Designing a minibinder against aspartate carbamoyltransferase

The target, aspartate carbamoyltransferase: MLNAGDGANQHPTQTLLDLFTIQETQGRLENLNIAMVGDLKYGRTVHSLTQALAKFNGNRFFFIAPDALAMPQYILDMLDEKSIPWSLHASIEEVMGNVDILYMTRVQKERLDPSEYANVKAQFVLRASDLEGARDNMKVLHPLPRIDEITTDVDKTPHAWYFQQAGNGIFARQALLALVLNRELAL

The starting binder, 93 residues long: MNRTERIFAYMFNSDEEEVKELLKQFLEAYRKASAINVELRAARARARARGGGRPSRADREEDERIKARLRKALRHTGRIYRKLKRLVERRMQ

In silico complex, binder last:
Amino acid sequence: MLNAGDGANQHPTQTLLDLFTIQETQGRLENLNIAMVGDLKYGRTVHSLTQALAKFNGNRFFFIAPDALAMPQYILDMLDEKSIPWSLHASIEEVMGNVDILYMTRVQKERLDPSEYANVKAQFVLRASDLEGARDNMKVLHPLPRIDEITTDVDKTPHAWYFQQAGNGIFARQALLALVLNRELAL
Amino acid sequence: MNRTERIFAYMFNSDEEEVKELLKQFLEAYRKASAINVELRAARARARARGGGRPSRADREEDERIKARLRKALRHTGRIYRKLKRLVERRMQ
């Protein structure tokens, strides 16, 4: 088994999956408005995905995170060096009408004091009502599993793509394993 | 970081046009293969709904046609992946 859920190869696989899913839903990796939401400080997947998307022309980033979990400076410095626009926002609502991809992450309880966690959790929850004004093409991604940062009423909307993203991950992991081992995929 | 992780990190962070072009070709080849896999799963679901788990000759023939297309798409994807991997490995030397 190439990656039985350990961290050794998980983030490169997740980044590749996310690029596939973005290209699938948007038809391109260029000229996208991408919002990253949640734990941006410790989220290695968010760091890898931001760096990967930064090399494609015309992308811009919106970062929505608690102050304690803000995107690390080295990522922001890299974006600045490449003259890639980015901005910080207090809420998903501030950016909803302007994004093609809303990438949601879990905020881990252990990384905040209990009282901070309760406030942060309430502030960074995505509900179906928050999708008012979203672009028709906008897709919500999440590397799963989710807890309560995306409410279940979002699941029925055309914007919810995290289940398709997960299904893409099953095939992508099997195909990548076959490629790495130079074997044909059993069909 | 192990060797595989270094290769992926280089791949995702490279500004080199040849690496970026091959990565885009790889992603597009994979996308096409994934679409054929979705087609295969849908065809199998229709066959199950009709036959109660025993595929007809027509169902088996359709399954083989779609699988042949998928195998071809995956071989193409693999060729691009290996080109990309070799290029990245040379750059990392």

The target site is mostly helical. P12, L16, L19, F20, F171, A172, L176 and L179 form a hydrophobic surface that extends to loop residues L185 and L187, with charges at E24, E30, K55 and K82. The binder meets it with three helices. The structures and outcomes described here are computed predictions, plausible but untested by experiment.

Each step makes substitutions in the baseline, the best binder so far.

Problem 1. Binder helix 1 receives A9D and F12L. A9 has no steady target contact, while F12 rests against target P12, T15, L16, L19 and A52. What is the predicted effect?

Solution. Predicted affinity is higher, and both substitutions enter the baseline. D9 only grazes target P12, and L12 keeps P12, T15 and L16. Leucine may fit this patch more easily than a rigid ring, but the step cannot assign credit to either substitution.

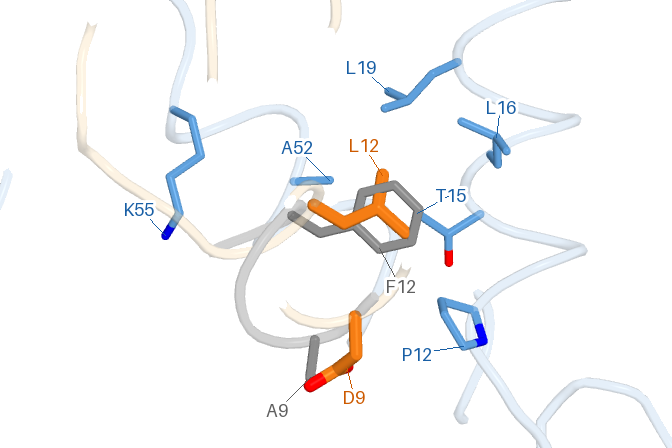
F12L and A9D, with old side chains in gray, new ones in orange, and target residues including P12, T15, L16 and L19 in blue. Each close-up shows one of several predicted models, with close polar atoms joined by dashes; the text goes by what most predictions agree on, which may be fewer bonds.

Problem 2. In binder helix 2, Y30 lies against target F20, F171 and A172 and hydrogen-bonds to the backbone of N168 and A172. How does Y30L fare?

Solution. Computed binding goes up sharply, and Y30L is kept. L30 touches target F20 and A172. Binder K20 and L27 gain contacts with target F56 and L16 respectively, and the backbone of binder K24 hydrogen-bonds to target Q23. The smaller side chain probably lets the helix settle better, outweighing the lost hydrogen bonds.

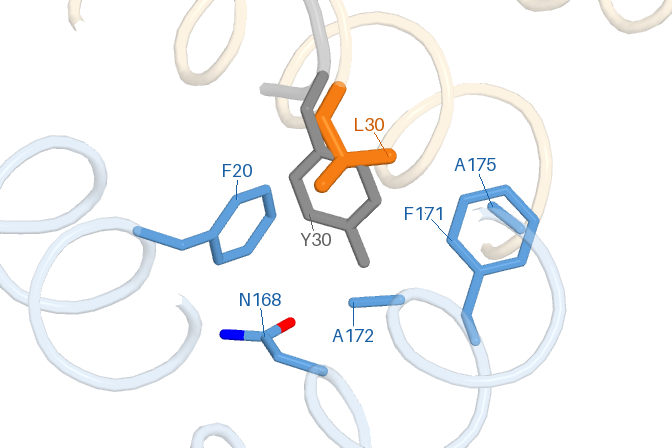
Y30L beside target F20, N168, F171 and A172.

Problem 3. Next along helix 2, binder R31 contacts target F20 and E24. What follows from R31Y?

Solution. The predicted effect is negative, so R31 stays. Tyrosine has the same partners, and binder D9 now meets target P12, but binder K24 loses its hydrogen bond to target Q23. A positive charge may suit acidic E24 better than a neutral ring does.

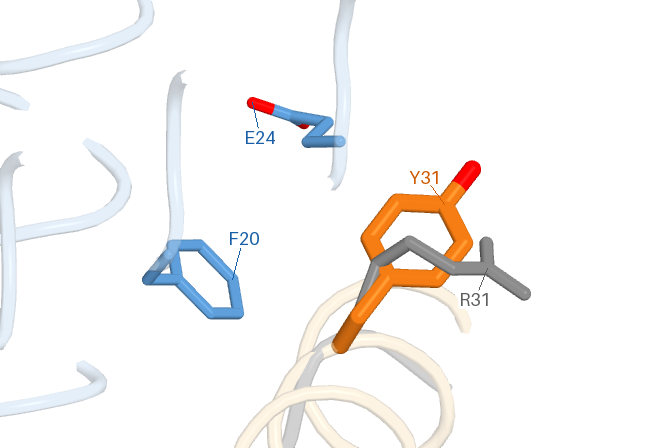
R31Y beside target F20 and E24.

Problem 4. S14, in a binder loop, only brushes target K55. What does S14T do?

Solution. Predicted affinity is about the same, and the baseline stands. Threonine also just skims K55, although the backbone of binder N13 gains a hydrogen bond to that lysine. The added methyl group seems to have little to rest against.

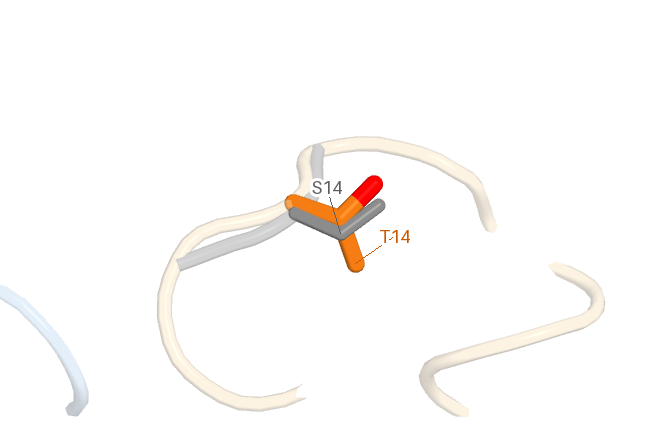
S14T, with no target residue near enough to be drawn.

Problem 5. K24M and L30F arrive together in helix 2. Binder K24 forms a salt bridge with target E30, touches L29 and F56, and hydrogen-bonds through its backbone to Q23. Binder L30 meets target F20 and A172. How does the pair compare with the baseline?

Solution. It is predicted to bind worse and is dropped. M24 keeps L29 and F56 but neither polar interaction, while F30 adds target A175. Among other shifts, binder L27 loses target L16 and L19. The missing charge, the return of a ring at position 30, or both could be responsible.

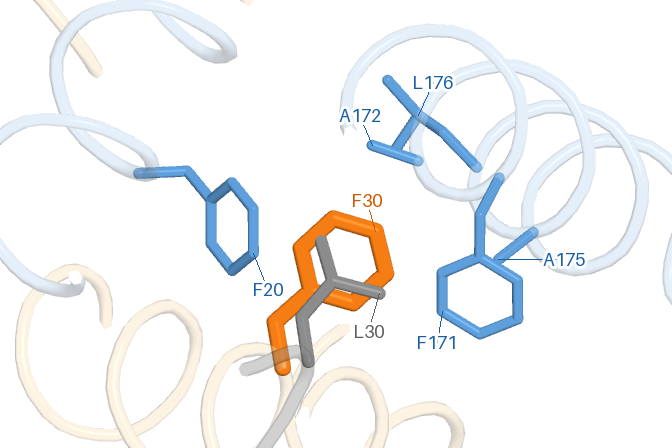
L30F among target F20, F171, A172, A175 and L176.

Problem 6. Binder D9 in helix 1 grazes target P12, and binder A33 in helix 2 sits against target F171. What happens with D9I and A33F?

Solution. Computed binding holds roughly level, and neither is kept. I9 rests on P12, and F33 reaches target A175 and L185 as well as F171. Other contacts form too, but binder F26 loses target L179, and binder R44 loses its hydrogen bond to target L187. The gains and losses may cancel.

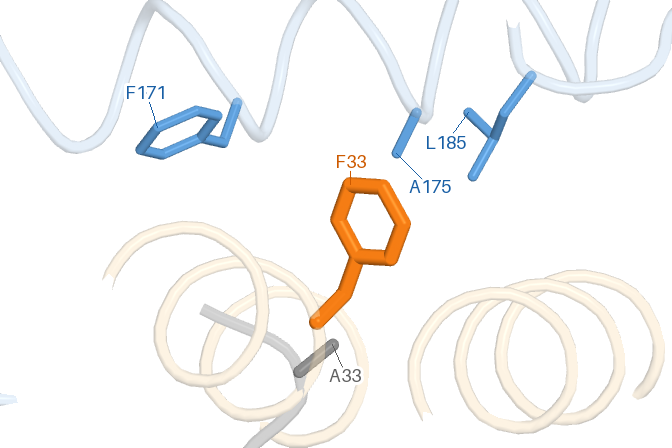
A33F beside target F171, A175 and L185.

Problem 7. Binder L12 in helix 1 contacts target P12, T15 and L16. Where does L12V leave the design?

Solution. It scores above the baseline and replaces it. V12 lies against target T15, L16 and L19. Binder E5, D9 and K24 gain packing with target N9, P12 and E30 respectively. A compact hydrophobic side chain appears to fit best here, perhaps because it lets helix 1 sit closer.

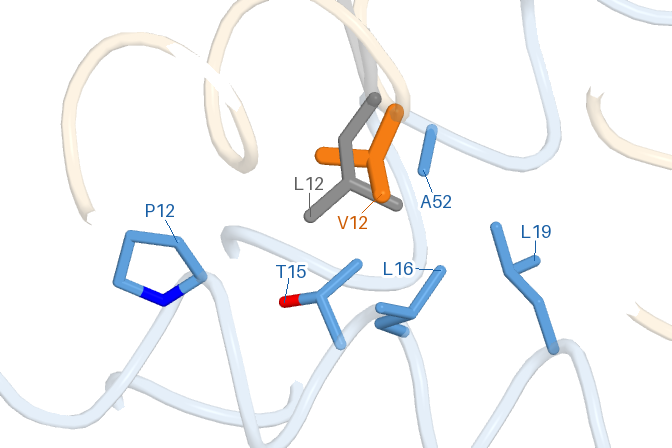
L12V among target P12, T15, L16 and L19.

Problem 8. Binder R31 now touches target E24, and binder K67 in helix 3 lies along target L187. What comes of combining R31Y with K67W?

Solution. Predicted affinity is lower, and both are discarded. Y31 meets target F20 and E24, and W67 keeps L187. However, binder L30 loses target A172, and binder R44 loses its hydrogen bond to L187. Since R31Y is unfavorable alone in step 3, it may account for the decline, leaving the effect of tryptophan uncertain.

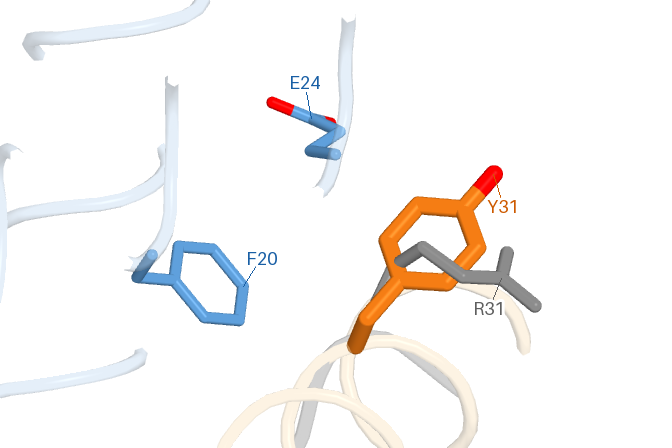
R31Y with target F20 and E24.

Problem 9. K67V shortens the same helix 3 lysine, whose partner is target L187. How does computed binding respond?

Solution. It hardly moves, and K67 remains. Valine scarcely reaches L187, which suggests that close packing at this position contributes little.

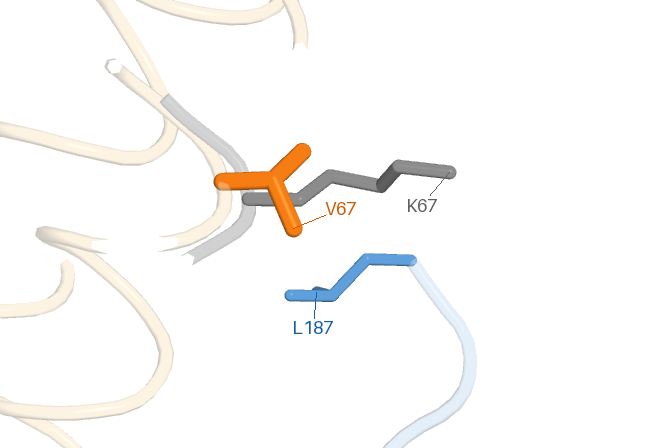
K67V beside target L187.

Problem 10. Binder V12 sits against target T15, L16 and L19. Binder K24 contacts target E30 and F56, with a salt bridge to E30 and a backbone hydrogen bond to Q23. What do V12Q and K24Y do together?

Solution. Computed binding goes down steeply, and the baseline is retained. Q12 touches target T15 and L16 and hydrogen-bonds to the L16 backbone, but loses L19. Y24 meets target Q23 and L29 and bonds to the G27 backbone, giving up the salt bridge. The new hydrogen bonds probably cannot repay a polar amide in a largely hydrophobic patch and a lost charge pair, though each substitution's share is unknown.

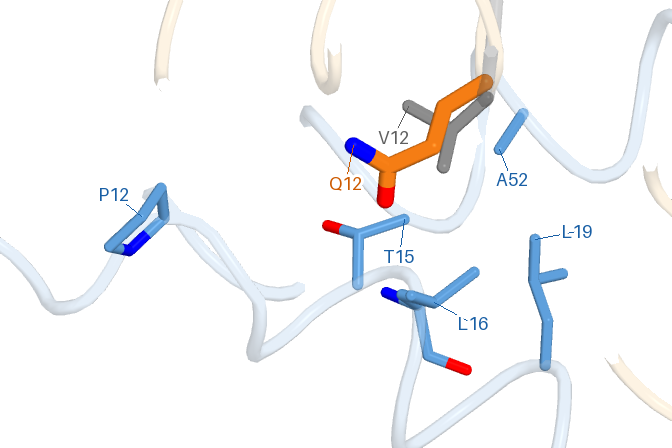
V12Q among target P12, T15, L16 and L19.

Problem 11. Early in helix 1, binder E5 rests against target N9. What is the outcome of E5L?

Solution. The predicted effect is about neutral, so E5 stays. Leucine keeps the N9 contact, and binder F8 picks up target P12. A hydrophobic side chain presumably has little to gain beside a polar asparagine.

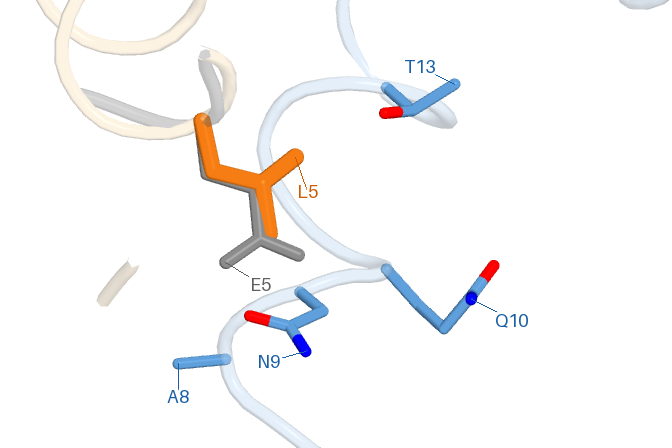
E5L beside target A8, N9, Q10 and T13.

Problem 12. Binder loop residue S14 brushes target K55, and binder S34 in helix 2 touches target F171. How do S14T and S34A fare?

Solution. The design scores about level with the baseline, and neither is adopted. Both positions keep their contacts, and the backbone of binder N13 again bonds to K55. The hydroxyl of S34 appears dispensable against the aromatic ring.

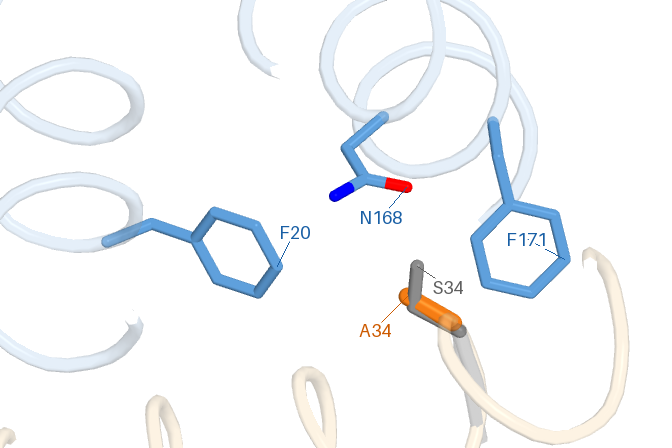
S34A near target F20, N168 and F171.

Problem 13. Binder L27 in helix 2 nestles against target L16, L19 and F20. What does L27V bring?

Solution. The design is predicted to bind worse, so L27 is retained. V27 keeps L19 and F20 but trades L16 for target Q23. Although some contacts form elsewhere, binder V12 loses target L19, and binder K24 loses its hydrogen bond to Q23. Leucine's longer reach likely matters here, and valine is also less favorable in a helix.

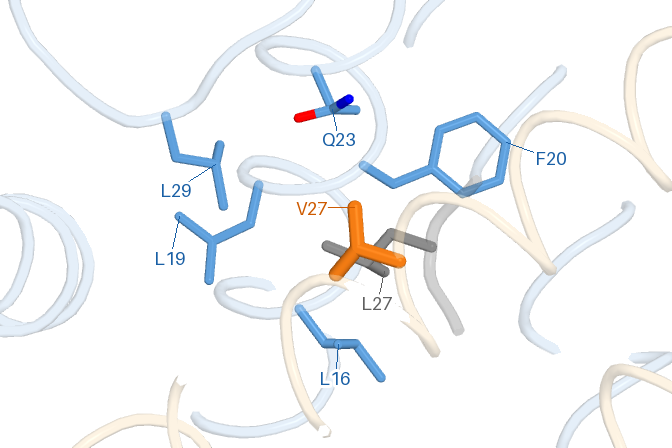
L27V among target L16, L19, F20 and Q23.

Problem 14. In helix 3, binder Y81 leans on target L179. How does Y81F compare?

Solution. Predicted affinity is essentially unchanged, and the baseline keeps Y81. Phenylalanine also rests on L179, suggesting that the ring makes this contact and the hydroxyl adds little.

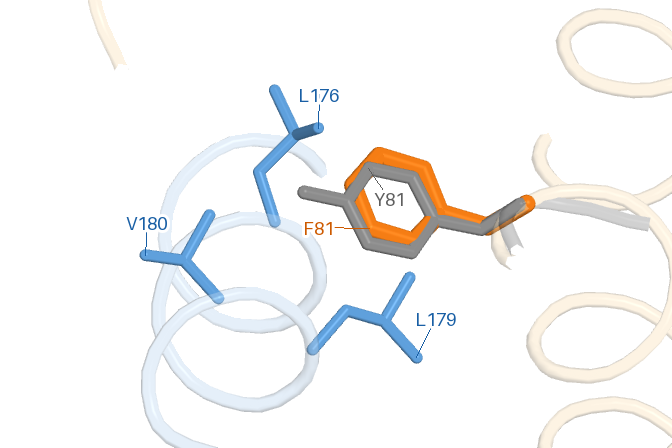
Y81F near target L176, L179 and V180.

Problem 15. In binder helix 2, A33 contacts target F171, while V38 only just reaches target N168. What results from A33V with V38M?

Solution. The pair scores below the baseline and is set aside. V33 stays on F171, and M38 finds no steady partner. Binder S34 gains a hydrogen bond to target N168, but binder L30 loses target A172. A branched residue at position 33 might disturb the helix's fit, but neither substitution is tested alone.

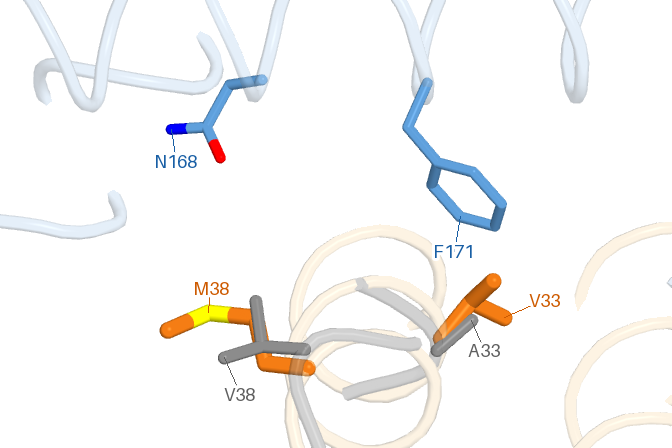
A33V and V38M with target N168 and F171.

Problem 16. At the binder's N-terminus, M1 touches target A8. What is the effect of M1L?

Solution. Computed binding stays about where it is, and M1 remains. L1 contacts target P12 instead, as binder F8 now does too. This end of the chain may simply accommodate either arrangement.

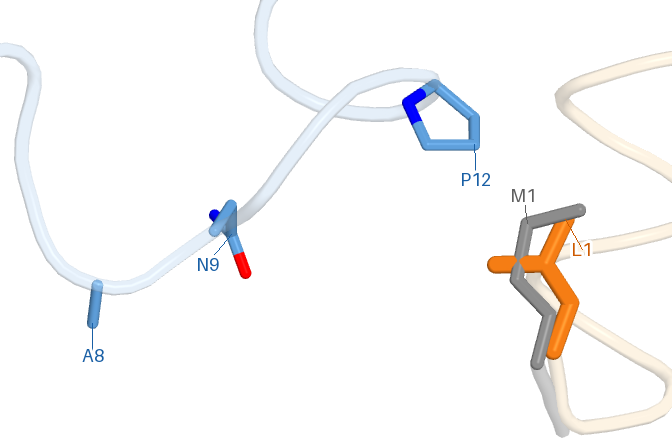
M1L near target A8, N9 and P12.

The best design overall is the baseline from step 7. It carries A9D, F12V and Y30L relative to the start and is predicted to bind far better, with a confidently modelled interface.

Its sequence: MNRTERIFDYMVNSDEEEVKELLKQFLEALRKASAINVELRAARARARARGGGRPSRADREEDERIKARLRKALRHTGRIYRKLKRLVERRMQ

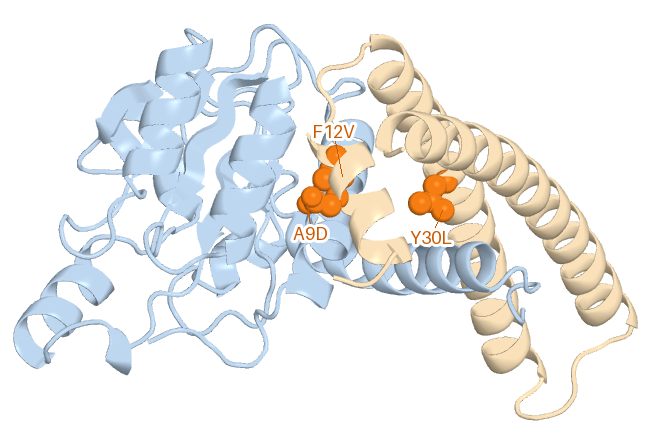
The final complex, with the target in pale blue, the binder in pale orange, and the side chains changed by A9D, F12V and Y30L as orange spheres.

For this target, the predictions favor aliphatic side chains of well-matched size at binder positions 12, 27 and 30, facing target T15, L16, L19, F20 and A172. Valine does better than leucine at 12, leucine does better than valine at 27, and leucine does far better than tyrosine at 30. Beside this core, they favor keeping binder R31 near target E24 and probably binder K24 against target E30, although K24 is only ever replaced alongside another substitution.

The rest of the modelled interface includes salt bridges from binder D15 to target K55 and K82, binder A33, S34 and N37 around target F171, and the rings of binder F26 and Y81 on target L179. The substitutions tried singly at binder positions 1, 5, 14, 67 and 81 make little predicted difference.

The predictions argue against shortening L27 or placing tyrosine at 31. Less certainly, because the evidence comes from paired substitutions, they also argue against a polar residue at 12, phenylalanine at 30 and losing the charge at 24. Extra bulk or a new hydrogen bond does not by itself raise predicted affinity, and the fit of the hydrophobic core appears to matter more.